The target was an ArsR-type helix-turn-helix domain protein from Alphaproteobacteria, possibly one domain of a longer chain. The binder was a 124-residue nanobody, numbered sequentially along its chain rather than by an antibody scheme.

Target sequence: MGRLIVLAEDLLRLLGSTNRLRIVERLVAGECSVKTLEAELAIRQPTLSQQLGELRKAGLVIDRREAQSVHYSMAPDHIEQVQRVLSALNGADAQRSHKPKSETRPVHAAQFGRVLSD

Starting nanobody: QVQLVESGGGSVQAGGSLRLSCAASGSISSFNAMAWFRQAPGKGREGVAVIGKLTAYADAVKGRFTISQDNAKNTLYLQMNSLKPEDTAMYYCAASDGPYPGSLSYLEEEMDYWGQGTQVTVSS

Predicted starting complex, target first:
């Protein structure tokens, strides 16, 4: 079955809110309770719930209830695409963490003078 | 009761274009998502495109197909350009009045209403 690929412009439009962007950046790193999101991001109620609602209505995040807590995570289908979009926005630093590997090239010293780009 | 009726299917040669329409009838609240699916002979039904808060396309049709809607007419469209024989299928309109689907891999299971389908045949 083919996977549906979200248009990048729609993601950028949805993430064009400071609060929604910060929420998504945090949730890309892993599931998080609403209480923890409020504390870490300093986004108070009812604004936090409104922004999570917009993200959930758009299908970008999902909620999970555990006893007295509500937890949010990135919808699985979107994690890789959102990561690529966020990485592109943060360009040079993200590329540094993904430097080209040294190949197992036993016969030459290609590692000198490597230039970081972007 | 929501009823969805597709039209605009037909036969066309490869490279050609068709525009599918899906008219919604009855009393309809705003849907949070509408979608086109297709089913080729002997295959499972697969998502083609979905529109709502976000728009998404199957990789095989991206750049060639465009989903759109006219809310005033309660009509969903699929513009299909550069058609290929592999696009031959029964095409179905679907809608959901729940939240925008959280998993597009299971989009079909999230749809609440379905049309009867319209046949698209693309010959080489």
């Amino acid at each position: 079955m083919g996977r549906l690929i979200v248009l990048a412009e729609d993601l950028l439009r949805l993430l064009g809110s400071t609060n929604r962007l910060r929420i998504v950046e945090r949730l890309v790193a892993g599931e998080c309770s609403v209480k923890t999101l409020e504390a870490e991001l300093a986004i108070r109620q009812p604004t936090l719930s409104q922004q999570l609602g917009e993200l959930r209505k758009a299908g970008l995040v999902i909620d999970r209830r555990e006893a007295q807590s509500v937890h949010y995570s990135m919808a699985p289908d979107h994690i890789e695409q959102v990561q690529r979009v966020l990485s592109a926005l943060n360009g040079a630093d993200a590329q540094r963490s993904h430097k080209p590997k040294s190949e197992t090239r036993p016969v030459h010293a290609a590692q000198f003078g490597r230039v970081l780009s972007d | 009761q929501v009823q969805l009726v597709e039209s605009g299917g037909g036969s066309v040669q490869a490279g050609g274009s068709l525009r599918l329409s899906c008219a919604a009838s009855g009393s309809i609240s705003s849907f949070n998502a509408m979608a086109w699916f297709r089913q080729a002979p002997g295959k499972g039904r697969e998502g083609v495109a979905v529109i709502g808060k976000l728009t998404a396309y199957a990789d095989a049709v991206k750049g060639r197909f465009t989903i759109s809607q006219d809310n005033a007419k309660n009509t969903l469209y699929l513009q299909m350009n550069s058609l290929k024989p592999e696009d031959t299928a029964m095409y179905y309109c679907a809608a959901s009045d729940g939240p925008y689907p959280g998993s597009l891999s299971y989009l079909e299971e999230e749809m609440d209403y379905w049309g009867q389908g319209t046949q698209v045949t693309v010959s080489s």

The site on the target comprised an N-terminal strand (L4–V6), the adjoining L7 and helical D10, a second helical stretch (E54–A58), and loop residues including G59, D77 and H78. The nanobody met it with CDR2 and CDR3. All structures and outcomes were computed, not measured, with each mutation's effect inferred from the predicted interface. Each variant was built on, and compared with, the best design up to that point, called the working design.

## Variant 1: T55→I

With T55→I in CDR2, the binder was predicted to grip the target worse. Threonine had packed against target L7, paired with its backbone, and hydrogen-bonded to target D10. The variant could not be placed reliably on the target. Isoleucine keeps the branched shape but is bulkier and lacks the hydroxyl, so it probably made a poor neighbor for the aspartate.

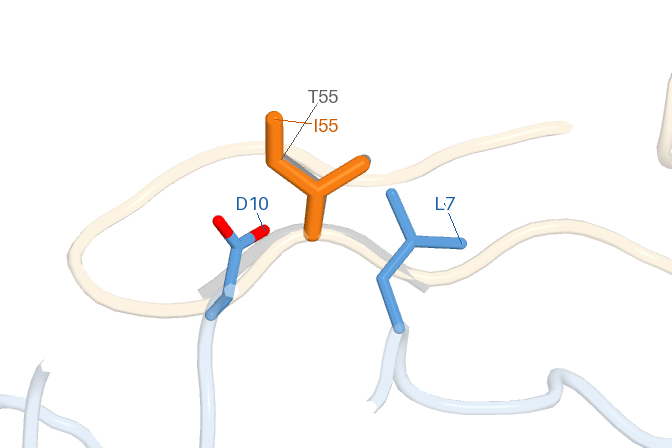
T55→I beside target L7 and D10, with the old side chain gray, the new one orange and target residues blue. Only one of the repeated predictions is pictured each time, with dashes for its possible hydrogen bonds; the discussion ignores those that don't recur across predictions.

## Variant 2: Y100→K

The Y100→K form, mutated in CDR3, was predicted to grip more tightly and became the working design. Tyrosine had rested on target K57, A58 and G59, whereas lysine made no lasting contact. Elsewhere, binder K62 came to lie against target I5. Removing the ring may have let the binder settle differently, but the contacts did not clearly explain the gain.

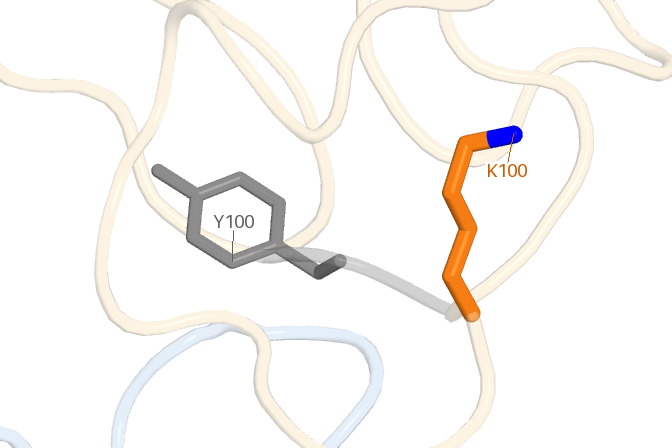
Y100→K, with the old binder laid onto the new pose and no target residue close enough to draw.

## Variant 3: P101→Y

With P101→Y in CDR3, predicted binding came out about equal to the working design's. Proline had made no consistent contact, and tyrosine only grazed target R56 and I62. Binder K53 gained packing on target K57, and binder L107 on target L4, without evident benefit. The mutation was not kept.

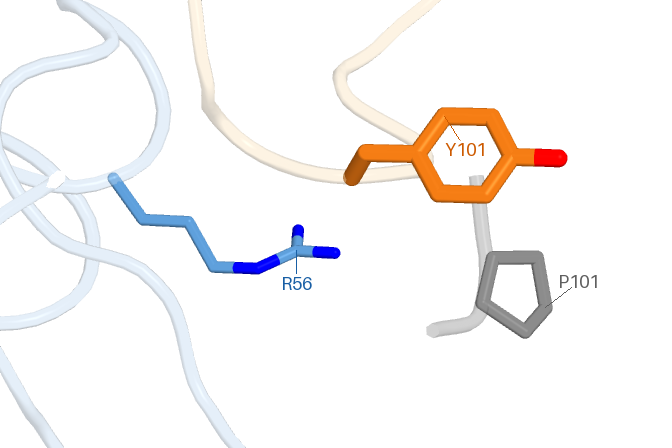
P101→Y near target R56, with the old binder laid onto the new pose.

## Variant 4: L54→F

With L54→F in CDR2, the binder was expected to bind far less avidly. Leucine had nestled among target V6, D10, L14 and A58, a mostly nonpolar pocket. No dependable pose emerged with phenylalanine, whose rigid ring was probably too large for that space.

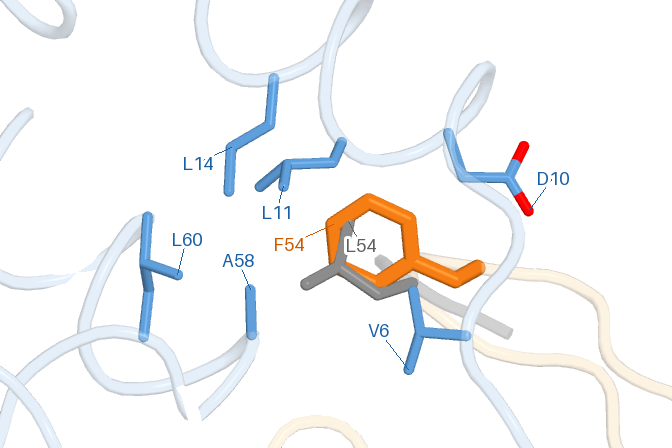
L54→F among target V6, D10, L11, L14, A58 and L60.

## Variant 5: A56→R

In the A56→R variant, also in CDR2, the modelled hold was much weaker. Alanine had sat against target L4 and V6, and with arginine the binding arrangement became uncertain. Burying a charge against these nonpolar side chains was a likely cost.

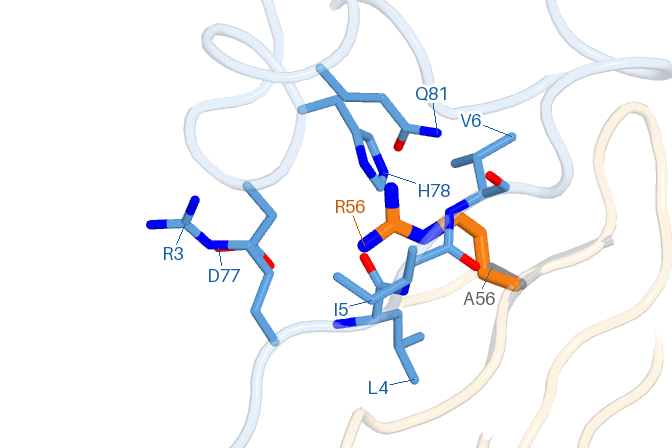
A56→R laid onto the earlier pose, near target R3, L4, I5, V6, D77, H78 and Q81.

## Variant 6: P99→K

With P99→K in CDR3, predicted binding stayed about level. Proline had leaned on target R56 and K57, while lysine found no regular partner. Binder L104 gained packing and a backbone hydrogen bond with target G59, perhaps offsetting the loss. The working design retained proline.

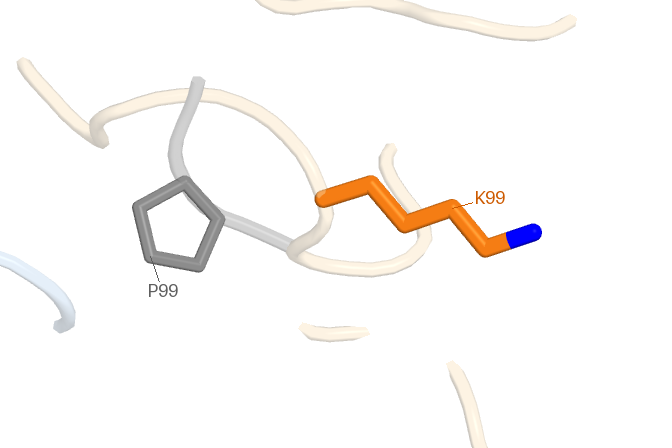
P99→K, with the old binder laid onto the new pose and no target residue within drawing range.

## Variant 7: Y57→I

With Y57→I in CDR2, the computed grip was worse. Both residues formed a backbone hydrogen bond with target I5, but only tyrosine also packed on target L7. The shorter side chain apparently preserved the strand pairing while leaving that leucine uncovered.

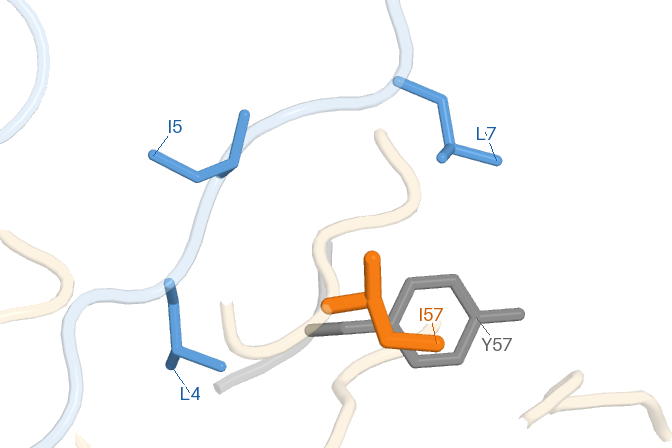
Y57→I alongside target L4, I5 and L7.

## Variant 8: S105→E

The S105→E form, mutated in CDR3, was predicted to grip less tightly. In the working design, serine only brushed target P76 and D77. The glutamate variant made a backbone hydrogen bond to D77, but it also brought a negative charge near that aspartate, and repulsion may have outweighed the bond.

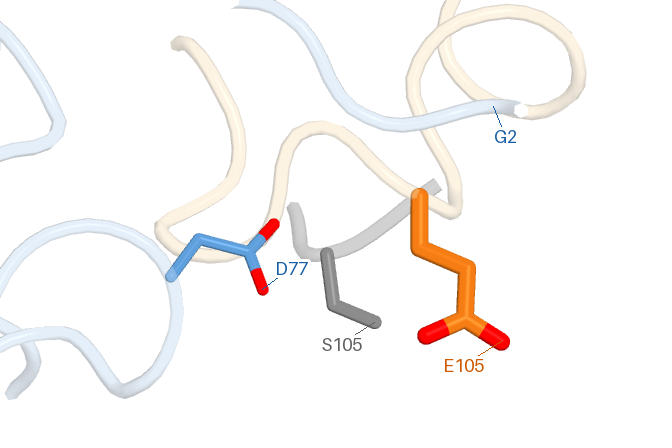
S105→E near target G2 and D77, with the old binder laid onto the new pose.

## Variant 9: A56→Y

With A56→Y, predicted binding came out far stronger, and this became the working design. Alanine had reached only target L4 and V6. Tyrosine kept both, added packing on target I5 and H78, and hydrogen-bonded to H78, although binder K62 lost its contact with I5. Given the arginine result, size alone seemed insufficient: the space apparently suited an uncharged ring with a polar tip.

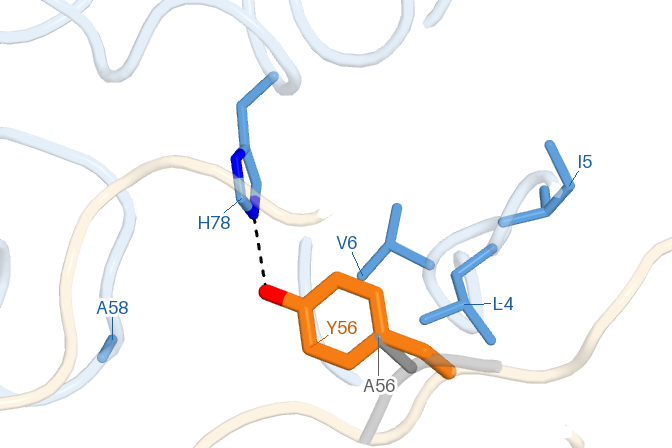
A56→Y among target L4, I5, V6, A58 and H78.

## Variant 10: P101→Y

With P101→Y, now in the presence of binder Y56, the binder was expected to bind much less avidly. Proline again had no persistent target contact, yet the variant yielded no trustworthy pose. The contacts did not explain this. Since the same mutation had been roughly neutral before, Y56 may have left CDR3 less freedom to accommodate it.

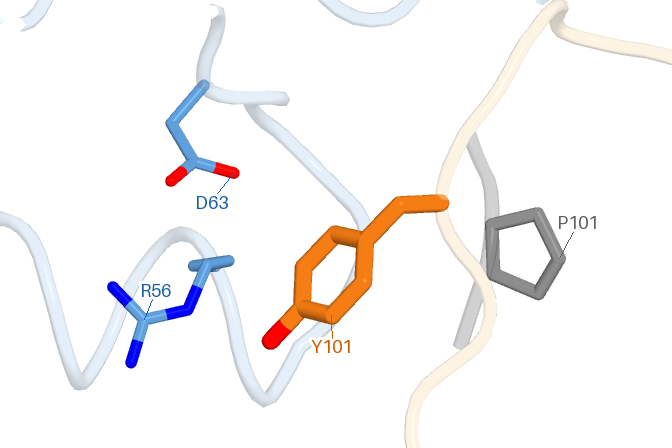
P101→Y laid onto the earlier pose, near target R56 and D63.

## Variant 11: L54→Y

In the L54→Y variant, the predicted hold was far weaker. Leucine had still been seated among target V6, D10, L14 and A58, and tyrosine left the complex without a well-defined arrangement. As with phenylalanine, the ring probably overfilled the pocket.

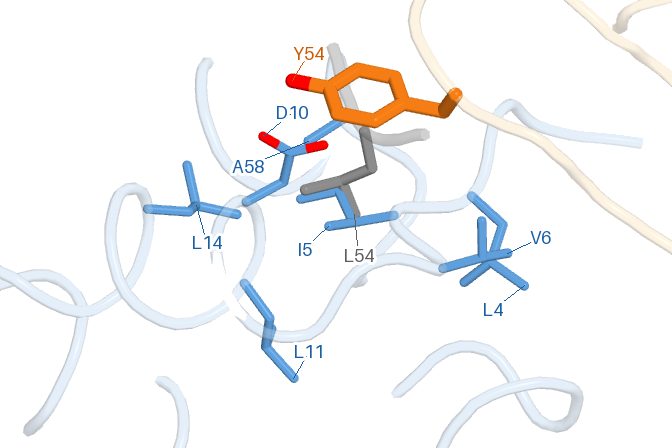
L54→Y among target L4, I5, V6, D10, L11, L14 and A58.

## Variant 12: L54→T

With L54→T in place, computed binding fell sharply. No reliable pose replaced leucine's four-sided packing. Threonine is shorter and more polar, and likely left the pocket underfilled. Together with the aromatic variants, this suggested a narrow preference for leucine's size and shape.

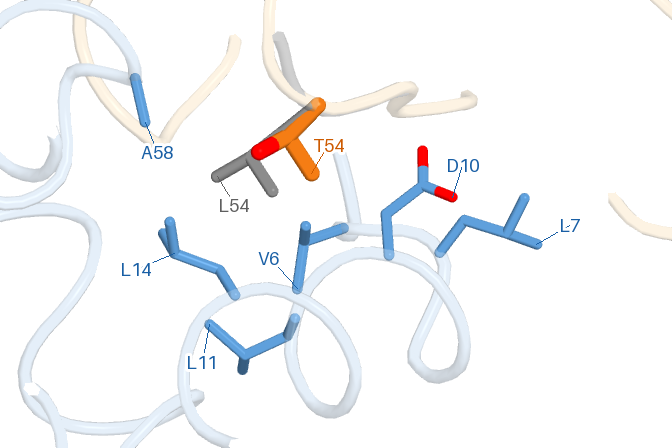
L54→T laid onto the earlier pose, among target V6, L7, D10, L11, L14 and A58.

## Variant 13: Y56→F

With Y56→F, the binder was predicted to grip far worse. Phenylalanine kept the packing on target L4, I5, V6 and H78, and binder L54 even gained contact with target L60, but the hydrogen bond to H78 disappeared. Because only the hydroxyl had been removed, that group appeared central to tyrosine's advantage.

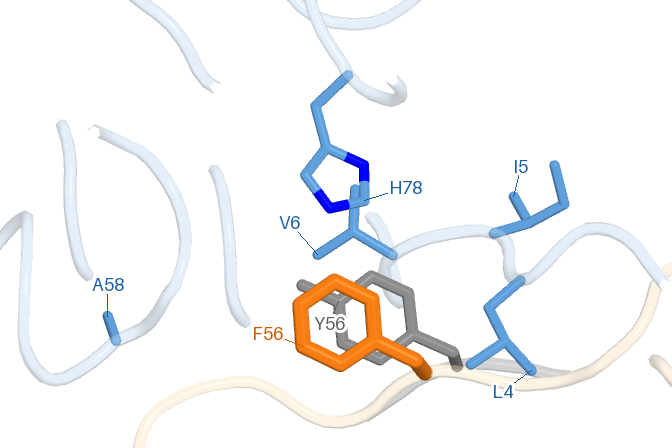
Y56→F among target L4, I5, V6, A58 and H78.

## Variant 14: K53→F

The K53→F form, mutated in CDR2, was predicted to grip much less tightly. Lysine had lain against target K57 and A58, and in the starting design had formed a salt bridge with target E54. The variant could not be positioned with any certainty. A stiff, neutral ring probably suited this charged edge less well than a flexible, positive chain.

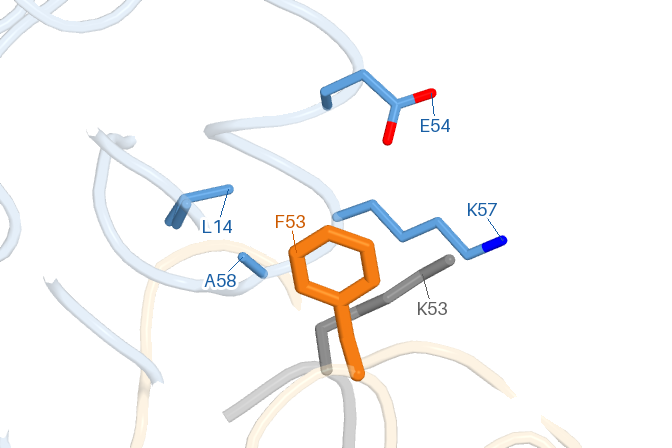
K53→F near target L14, E54, K57 and A58.

## Variant 15: S105→P

With S105→P, predicted binding came out stronger, and the mutation was kept. Serine's backbone hydrogen bond to target D77 gave way to proline packing on target G59. Binder L104 also gained contact with G59, binder Y106 with target L4, and binder L54 with target L60, while binder Y56 lost its packing on target I5. Proline restricts the backbone and may have held CDR3 in a better-fitting shape.

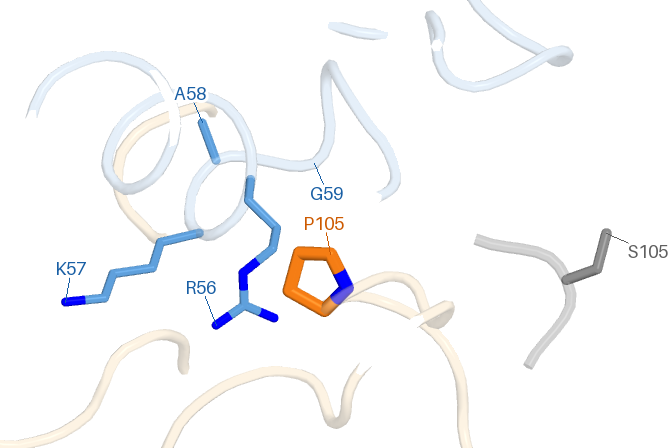
S105→P near target R56, K57, A58 and G59, with the old binder laid onto the new pose.

## The resulting design

The best design carried Y100→K, A56→Y and S105→P. It was predicted to bind far better than the starting nanobody, with a confidently modelled interface.

Final sequence: QVQLVESGGGSVQAGGSLRLSCAASGSISSFNAMAWFRQAPGKGREGVAVIGKLTYYADAVKGRFTISQDNAKNTLYLQMNSLKPEDTAMYYCAASDGPKPGSLPYLEEEMDYWGQGTQVTVSS

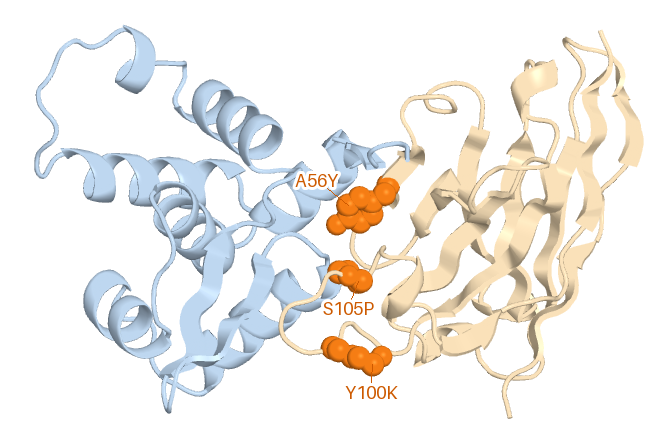
The final complex, with the target pale blue, the binder pale orange and side chains that differ from the start as orange spheres.

## What the predictions favored

CDR2 carried the core of the interface, with the backbones of binder T55, Y57 and D59 pairing with target L7, I5 and R3. The predictions favored lysine at binder position 53, opposite target E54, and leucine at 54, in the pocket around target V6, L14, A58 and L60. They preferred threonine at 55, beside target D10, and tyrosine at 57. Position 56 called for both tyrosine's ring and its hydroxyl. In the final model, that residue packed on target L4, V6 and H78 and hydrogen-bonded to the backbone of target A58, while binder Y106 bonded to H78.

In CDR3, the predictions favored lysine over tyrosine at 100 and proline at 105, with binder residues 104–106 gathered over target G59. They argued against phenylalanine at 53, aromatics or threonine at 54, isoleucine at 55 or 57, arginine or phenylalanine at 56, glutamate at 105, and tyrosine at 101 once Y56 was present.